Researcher: Which surface does this minibinder cover on its target, a DUF488 family protein from Bacillota?

Target: MDLRIGRVYRDEPAPPGAYRVLVDRLWPRGIRKEDAPWDAWWKDLTPSDALRRWYHQDPEGRWDGFRRRYREELDALGDEVTAPALAACRRYGTVVLLTAARNPDRSHVPVLRQWLIERLGEAAGA

Starting binder: MSASYQLINVVRNAWKETRGLSPGERKAVTLEAAQAWKNKNPEFTPPEFKDNFAALMELYEEKDRRRRRRRRRRRRRRR

The predicted pose of the binder on its target:
Amino acid sequence: MDLRIGRVYRDEPAPPGAYRVLVDRLWPRGIRKEDAPWDAWWKDLTPSDALRRWYHQDPEGRWDGFRRRYREELDALGDEVTAPALAACRRYGTVVLLTAARNPDRSHVPVLRQWLIERLGEAAGA
Amino acid sequence: MSASYQLINVVRNAWKETRGLSPGERKAVTLEAAQAWKNKNPEFTPPEFKDNFAALMELYEEKDRRRRRRRRRRRRRRR
Repeated sequence: MDLRIGRVYRDEPAPPGAYRVLVDRLWPRGIRKEDAPWDAWWKDLTPSDALRRWYHQDPEGRWDGFRRRYREELDALGDEVTAPALAACRRYGTVVLLTAARNPDRSHVPVLRQWLIERLGEAAGA
Repeated sequence: MSASYQLINVVRNAWKETRGLSPGERKAVTLEAAQAWKNKNPEFTPPEFKDNFAALMELYEEKDRRRRRRRRRRRRRRR
């Protein structure tokens, strides 16, 4: 299973057959629905509006807290909400988590990626 | 309410309402309800819809299997 991070805009190639997923809460600017370059939108797996507002009050001081609290939000999701995402990761050999963020490494996406890896490893290995 | 939550509600309700039908009939009726919802909600692509529906069916079928296993264990254990 290969779980990648990418940008919504066409800056980098994706493997053929990859399952591409938007993981931003807001629809990316400048993309029409008929032209969307993703197969799914996992909106409910993104940080809450409240958490994003809290973080933006002090990004330099709240980065560690943001990551911790976002992980807590993910852990609290019910299985009806998470099951489709986990099933997609098992079904498709490559999944690409797409974000409009200019710097994906400083976004929520690495936290989501790690959370998915852990949930998939628990099901597979335990 | 997001589109994902709306689909979950439709599938959950149809799955509950079809209790007592054969497994194939339950899936078919549940799919028909979900498809009617999908036809009015273009936000989901056809592949996304199929994948979400399949994942929810697997989840509910596994929950039913767990309930049957627990009932069998309780019936056997004591007394």

Modeller: It covers a target helix running from acidic Asp79 and Glu80, past Val81 and Pro84, to Arg91, along with neighbouring Tyr92 and the loop from Asp39 to Asp44. The binder mainly uses its first and third helices. All structures and outcomes here are computed predictions, with nothing measured in a lab.

Researcher: With the starting binder as the reference, what does Glu48Ser do?

Modeller: It scores far below the reference. Glu48 rests against target Ala40 and hydrogen-bonds to the backbone of Trp41. Serine only grazes that loop, probably for lack of reach, and new contacts from binder Glu43 and Pro47 do not compensate.

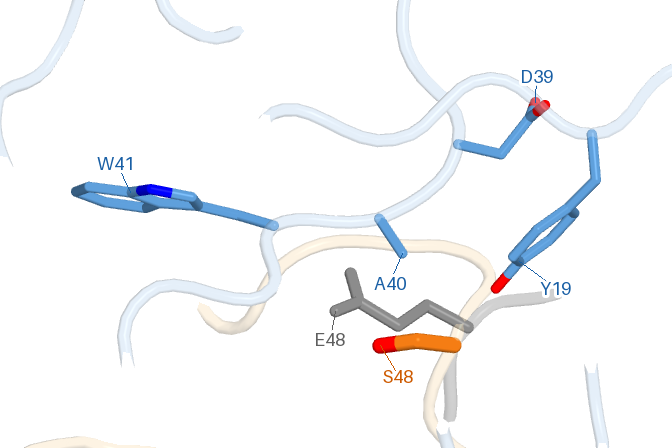
Glu48Ser near target Ala40 and Trp41, with the old side chain gray, the new one orange and target residues blue. These views use one predicted model apiece and draw its polar contacts as dashes; a bond that most other predictions lack is treated as absent in the text.

Researcher: And Glu43Ala/Glu48Met/Asp51Thr?

Modeller: Binding is far less likely, by the model. Met48 lies against the target loop without the Trp41 hydrogen bond. Thr51 touches target Ala88 but gives up aspartate's salt bridge to Arg91 and hydrogen bond to Tyr92. Position 43 has no lasting contact either way, so the polar losses are the likelier causes.

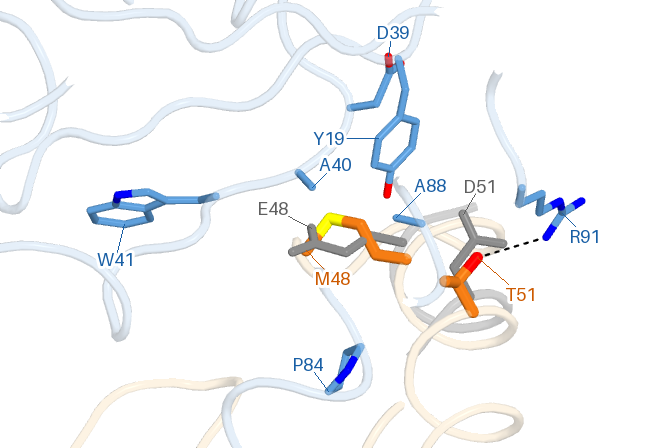
Glu48Met and Asp51Thr with target Ala40, Trp41, Ala88 and Arg91.

Researcher: What about Tyr5Asp, in the first helix?

Modeller: That scores below the reference. Tyrosine leans on target Asp44 and Val81. Aspartate loses this packing and puts a negative charge beside Asp44, which presumably repels it.

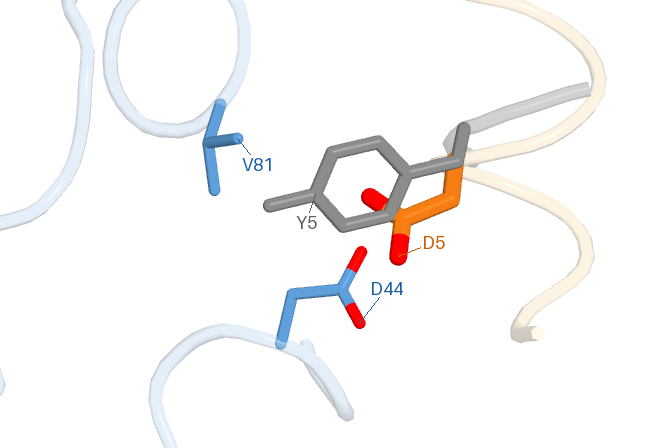
Tyr5Asp beside target Asp44 and Val81.

Researcher: Pro47Lys?

Modeller: This mutant is more likely to bind, by the model, and becomes the reference. Proline has no stable target contact, whereas lysine lays its long chain against target Tyr19, Asp39 and Tyr92 and forms a salt bridge with Asp39. Both packing and charge may help.

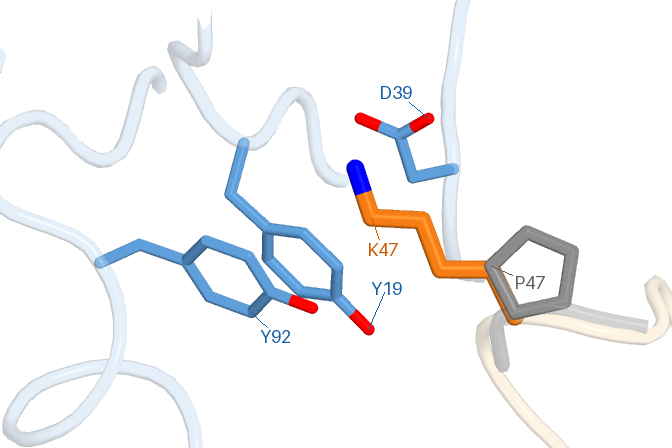
Pro47Lys among target Tyr19, Asp39 and Tyr92.

Researcher: How does Lys47Trp/Asp51Tyr/Tyr60His compare?

Modeller: It scores far below the reference. Trp47 merely brushes target Tyr92, giving up lysine's contacts. Tyr51 hydrogen-bonds to target Arg91 and Tyr92 but cannot form a salt bridge. His60 keeps the hydrogen bond to target Glu80 without the packing. Any of these could contribute.

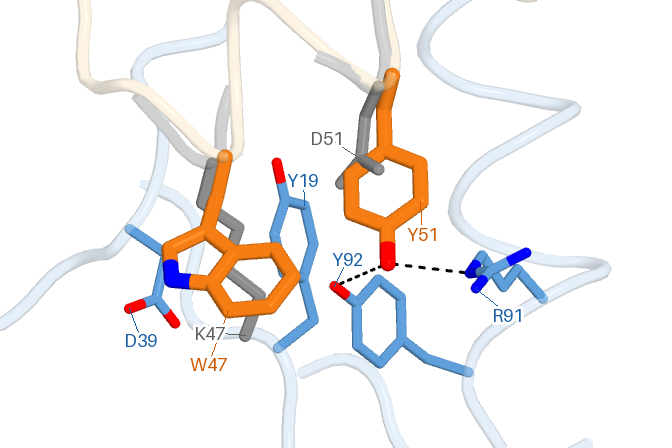
Asp51Tyr and Lys47Trp with target Tyr19, Asp39, Arg91 and Tyr92.

Researcher: And Tyr60Phe alone?

Modeller: It scores level with the reference, so Tyr60 stays. Phenylalanine loses the hydrogen bond to target Glu80 but still lies against it, while binder Leu56 gains contact with target Pro84. The hydroxyl seems dispensable.

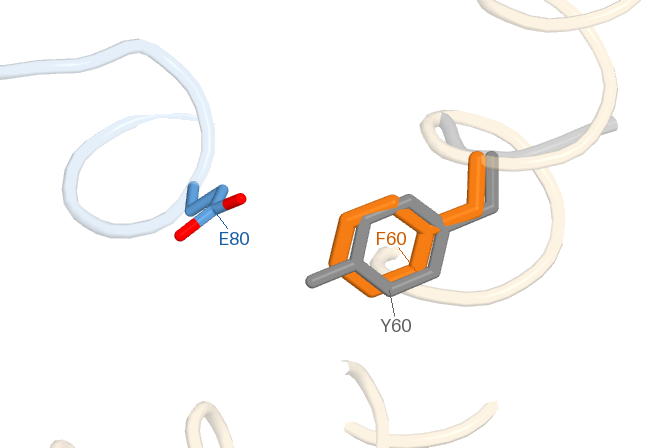
Tyr60Phe against target Glu80.

Researcher: What happens with Tyr5Arg?

Modeller: The model sees little difference, and the reference stands. Tyrosine now touches only target Val81, and arginine trades that for packing and a salt bridge with Asp44. The exchange looks even.

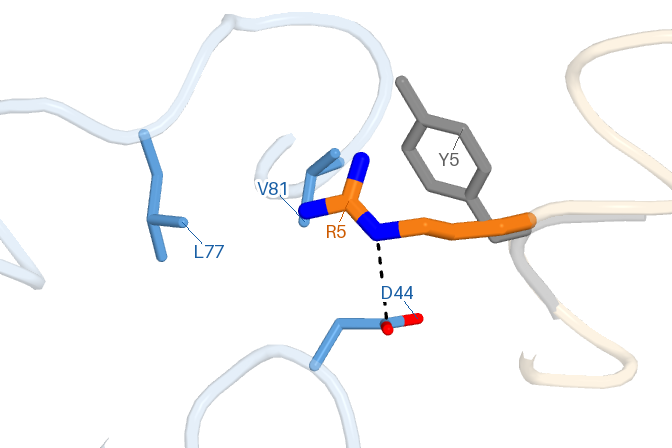
Tyr5Arg with target Asp44, Leu77 and Val81.

Researcher: Lys47Glu/Glu48Asp/Asp51Ser?

Modeller: That mutant is far less likely to bind, by the model. Glu47 hydrogen-bonds to target Tyr92 but loses lysine's packing and its pairing with Asp39. Asp48 still touches target Ala40, while Ser51 loses its hold on Arg91 and Tyr92. Removing two salt bridges together plausibly explains the drop.

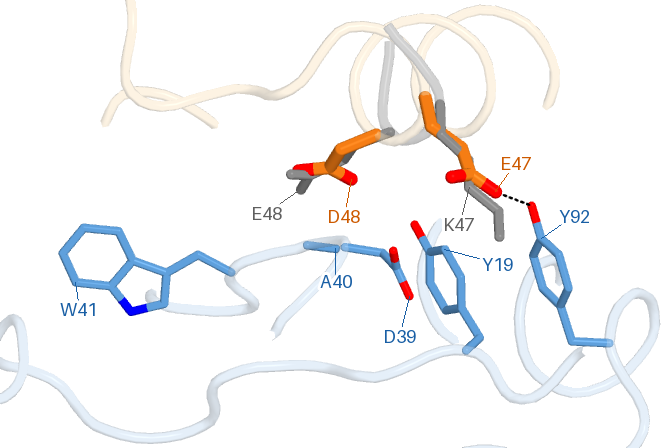
Lys47Glu and Glu48Asp near target Asp39, Ala40 and Tyr92.

Researcher: What about Arg72Gly, in the arginine-rich tail?

Modeller: It scores about the same and is not kept. Neither residue makes lasting contact with the target.

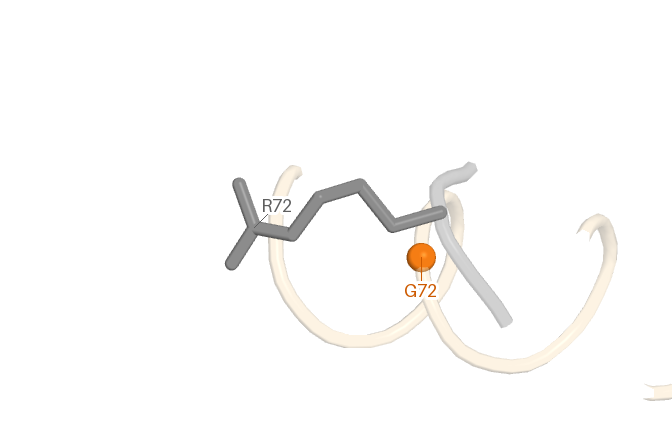
Arg72Gly, with no target residue close enough to draw.

Researcher: And Tyr5Leu/Ala55Ile/Lys63Asn?

Modeller: This scores far below the reference. Leu5 touches target Asp44 instead of Val81. Ile55 extends alanine's contact with target Pro84 to Ala83 and Ala87, but Asn63 loses the salt bridge to Asp79. That loss may matter, or isoleucine may crowd the helix; the mutant cannot separate them.

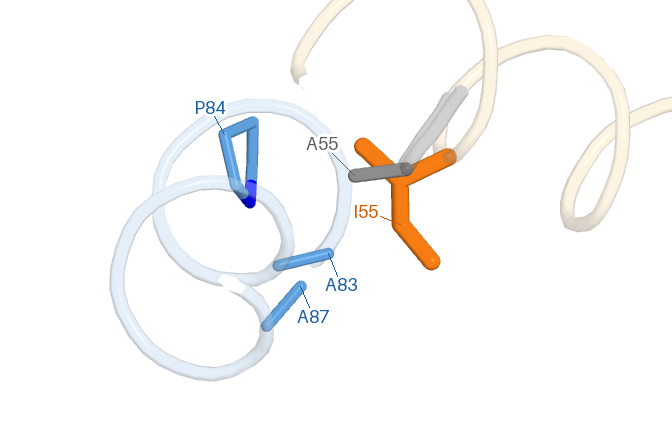
Ala55Ile against target Ala83, Pro84 and Ala87.

Researcher: How does Thr45Ser/Glu48Gln/Lys50Val fare?

Modeller: Binding is more likely, by the model, and all three mutations enter the reference. Ser45 hydrogen-bonds to the backbone of target Asp39, which threonine now only skims. Gln48 keeps the Ala40 contact and restores the Trp41 backbone bond, which Glu48 lacks in the Pro47Lys design. Val50 makes no steady contact but removes a positive charge near target Arg91. The credit could lie with any of them.

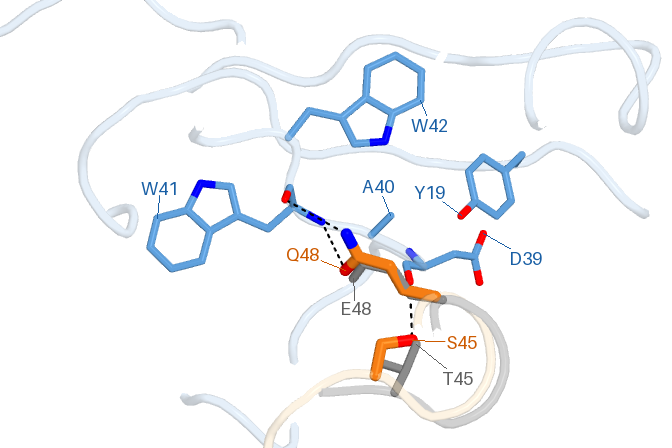
Glu48Gln and Thr45Ser beside target Asp39, Ala40 and Trp41.

Researcher: Ile8Leu/Arg12Ile/Tyr60Trp?

Modeller: It scores below the reference. Ile12 loses arginine's salt bridge to target Glu80, and both Leu8 and binder Tyr5 lose touch with target Val81. Trp60 preserves tyrosine's contacts and binder Lys63 gains a salt bridge to Glu80, but these apparently cannot offset the first helix's losses.

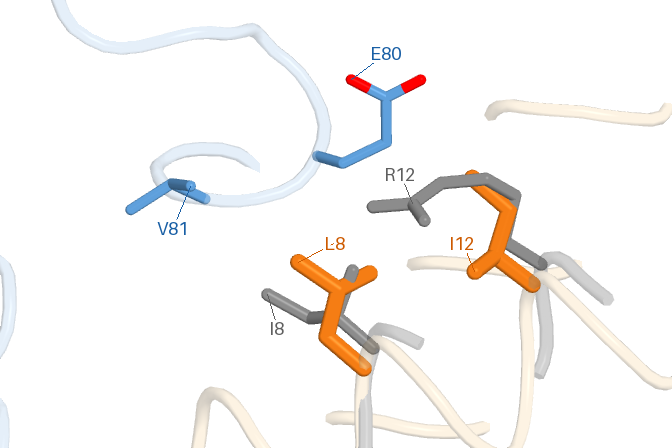
Ile8Leu and Arg12Ile near target Glu80 and Val81.

Researcher: What does Leu59Asn do?

Modeller: By the model, it makes binding far less likely. Leucine lies against target Asp79 and Glu80, and asparagine holds neither. The binder shifts, and its Lys63 loses the salt bridge to Asp79. Even acidic side chains have nonpolar carbons to pack against, and leucine seems to seat the helix on them.

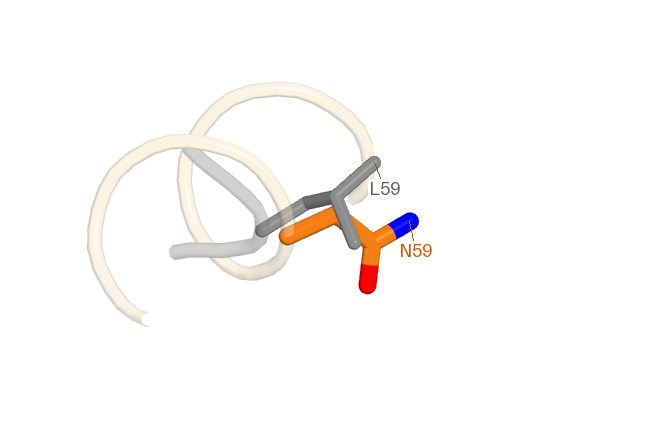
Leu59Asn, with the old binder laid onto the new pose and no target residue close enough to draw.

Researcher: And Ser2Arg/Arg12Glu/Leu56Ile?

Modeller: It scores far below the reference, with no reliable placement from which to read new contacts. In the reference, Ser2 hydrogen-bonds to target Asp44, while Arg12 and Leu56 meet Glu80. Reversing the charge beside Glu80 is one plausible cause.

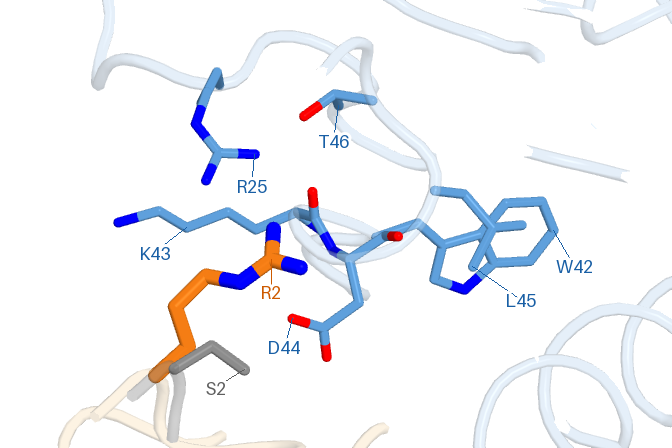
Ser2Arg near target Lys43 and Asp44, with the mutant laid onto the earlier design's pose.

Researcher: Ala14Ser/Val50Pro/Glu62Arg?

Modeller: The predicted chance of binding is essentially unchanged, so the reference stays. None of these positions holds the target before or after, though binder Leu56 picks up target Pro84.

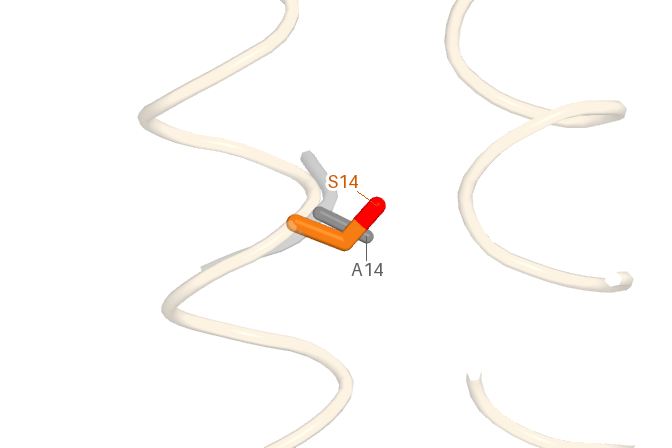
Ala14Ser, with no target residue close enough to draw.

Researcher: What about Gln48Phe/Leu56Val/Lys63Arg?

Modeller: It is far less likely to bind, by the model, which cannot place it with confidence. Phenylalanine cannot make glutamine's hydrogen bond to target Trp41, and valine may fall short of Glu80. Arginine keeps the charge that pairs with target Asp79. These are inferences from the old contacts alone.

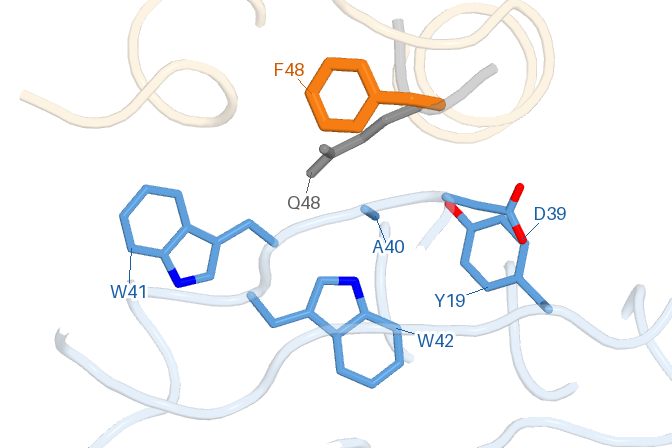
Gln48Phe near target Ala40 and Trp41.

Researcher: Which design is best overall?

Modeller: The one carrying Thr45Ser/Pro47Lys/Glu48Gln/Lys50Val scores far above the start, with a confidently predicted interface. Its Lys47 still packs against the target, though the Asp39 salt bridge no longer appears.

Final binder: MSASYQLINVVRNAWKETRGLSPGERKAVTLEAAQAWKNKNPEFSPKQFVDNFAALMELYEEKDRRRRRRRRRRRRRRR

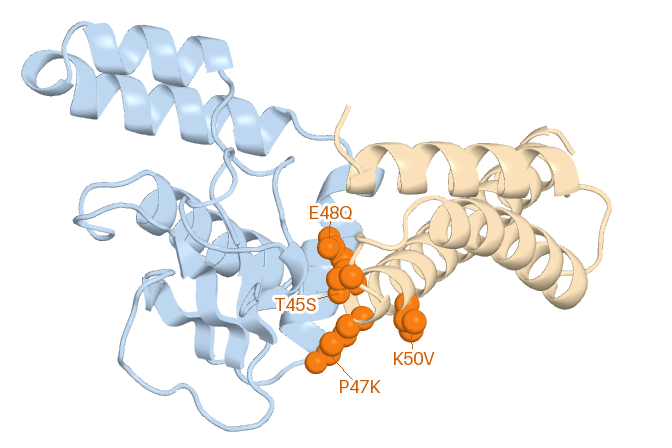
The final complex, with the target pale blue, the binder pale orange and side chains that differ from the start as orange spheres.

Researcher: So what does this target want from a binder?

Modeller: Along the target helix, the predictions favor nonpolar packing flanked by complementary charges. Binder Leu59 has the clearest individual support, with Ile8, Leu56 and an aromatic ring at 60 also covering target Glu80. Binder Arg12, Lys63 and Asp51 pair with target Glu80, Asp79 and Arg91 respectively, though their importance is inferred from combined mutations.

Around the target loop, the predictions favor lysine at binder position 47 and a long polar side chain, glutamine or glutamate, at 48 to reach the Trp41 backbone. Ser45 adds a backbone hydrogen bond, and position 5 accepts tyrosine or arginine. They argue against an acid facing target Asp44, a short side chain at 48, a small polar one at 59, and probably a positive charge near target Arg91.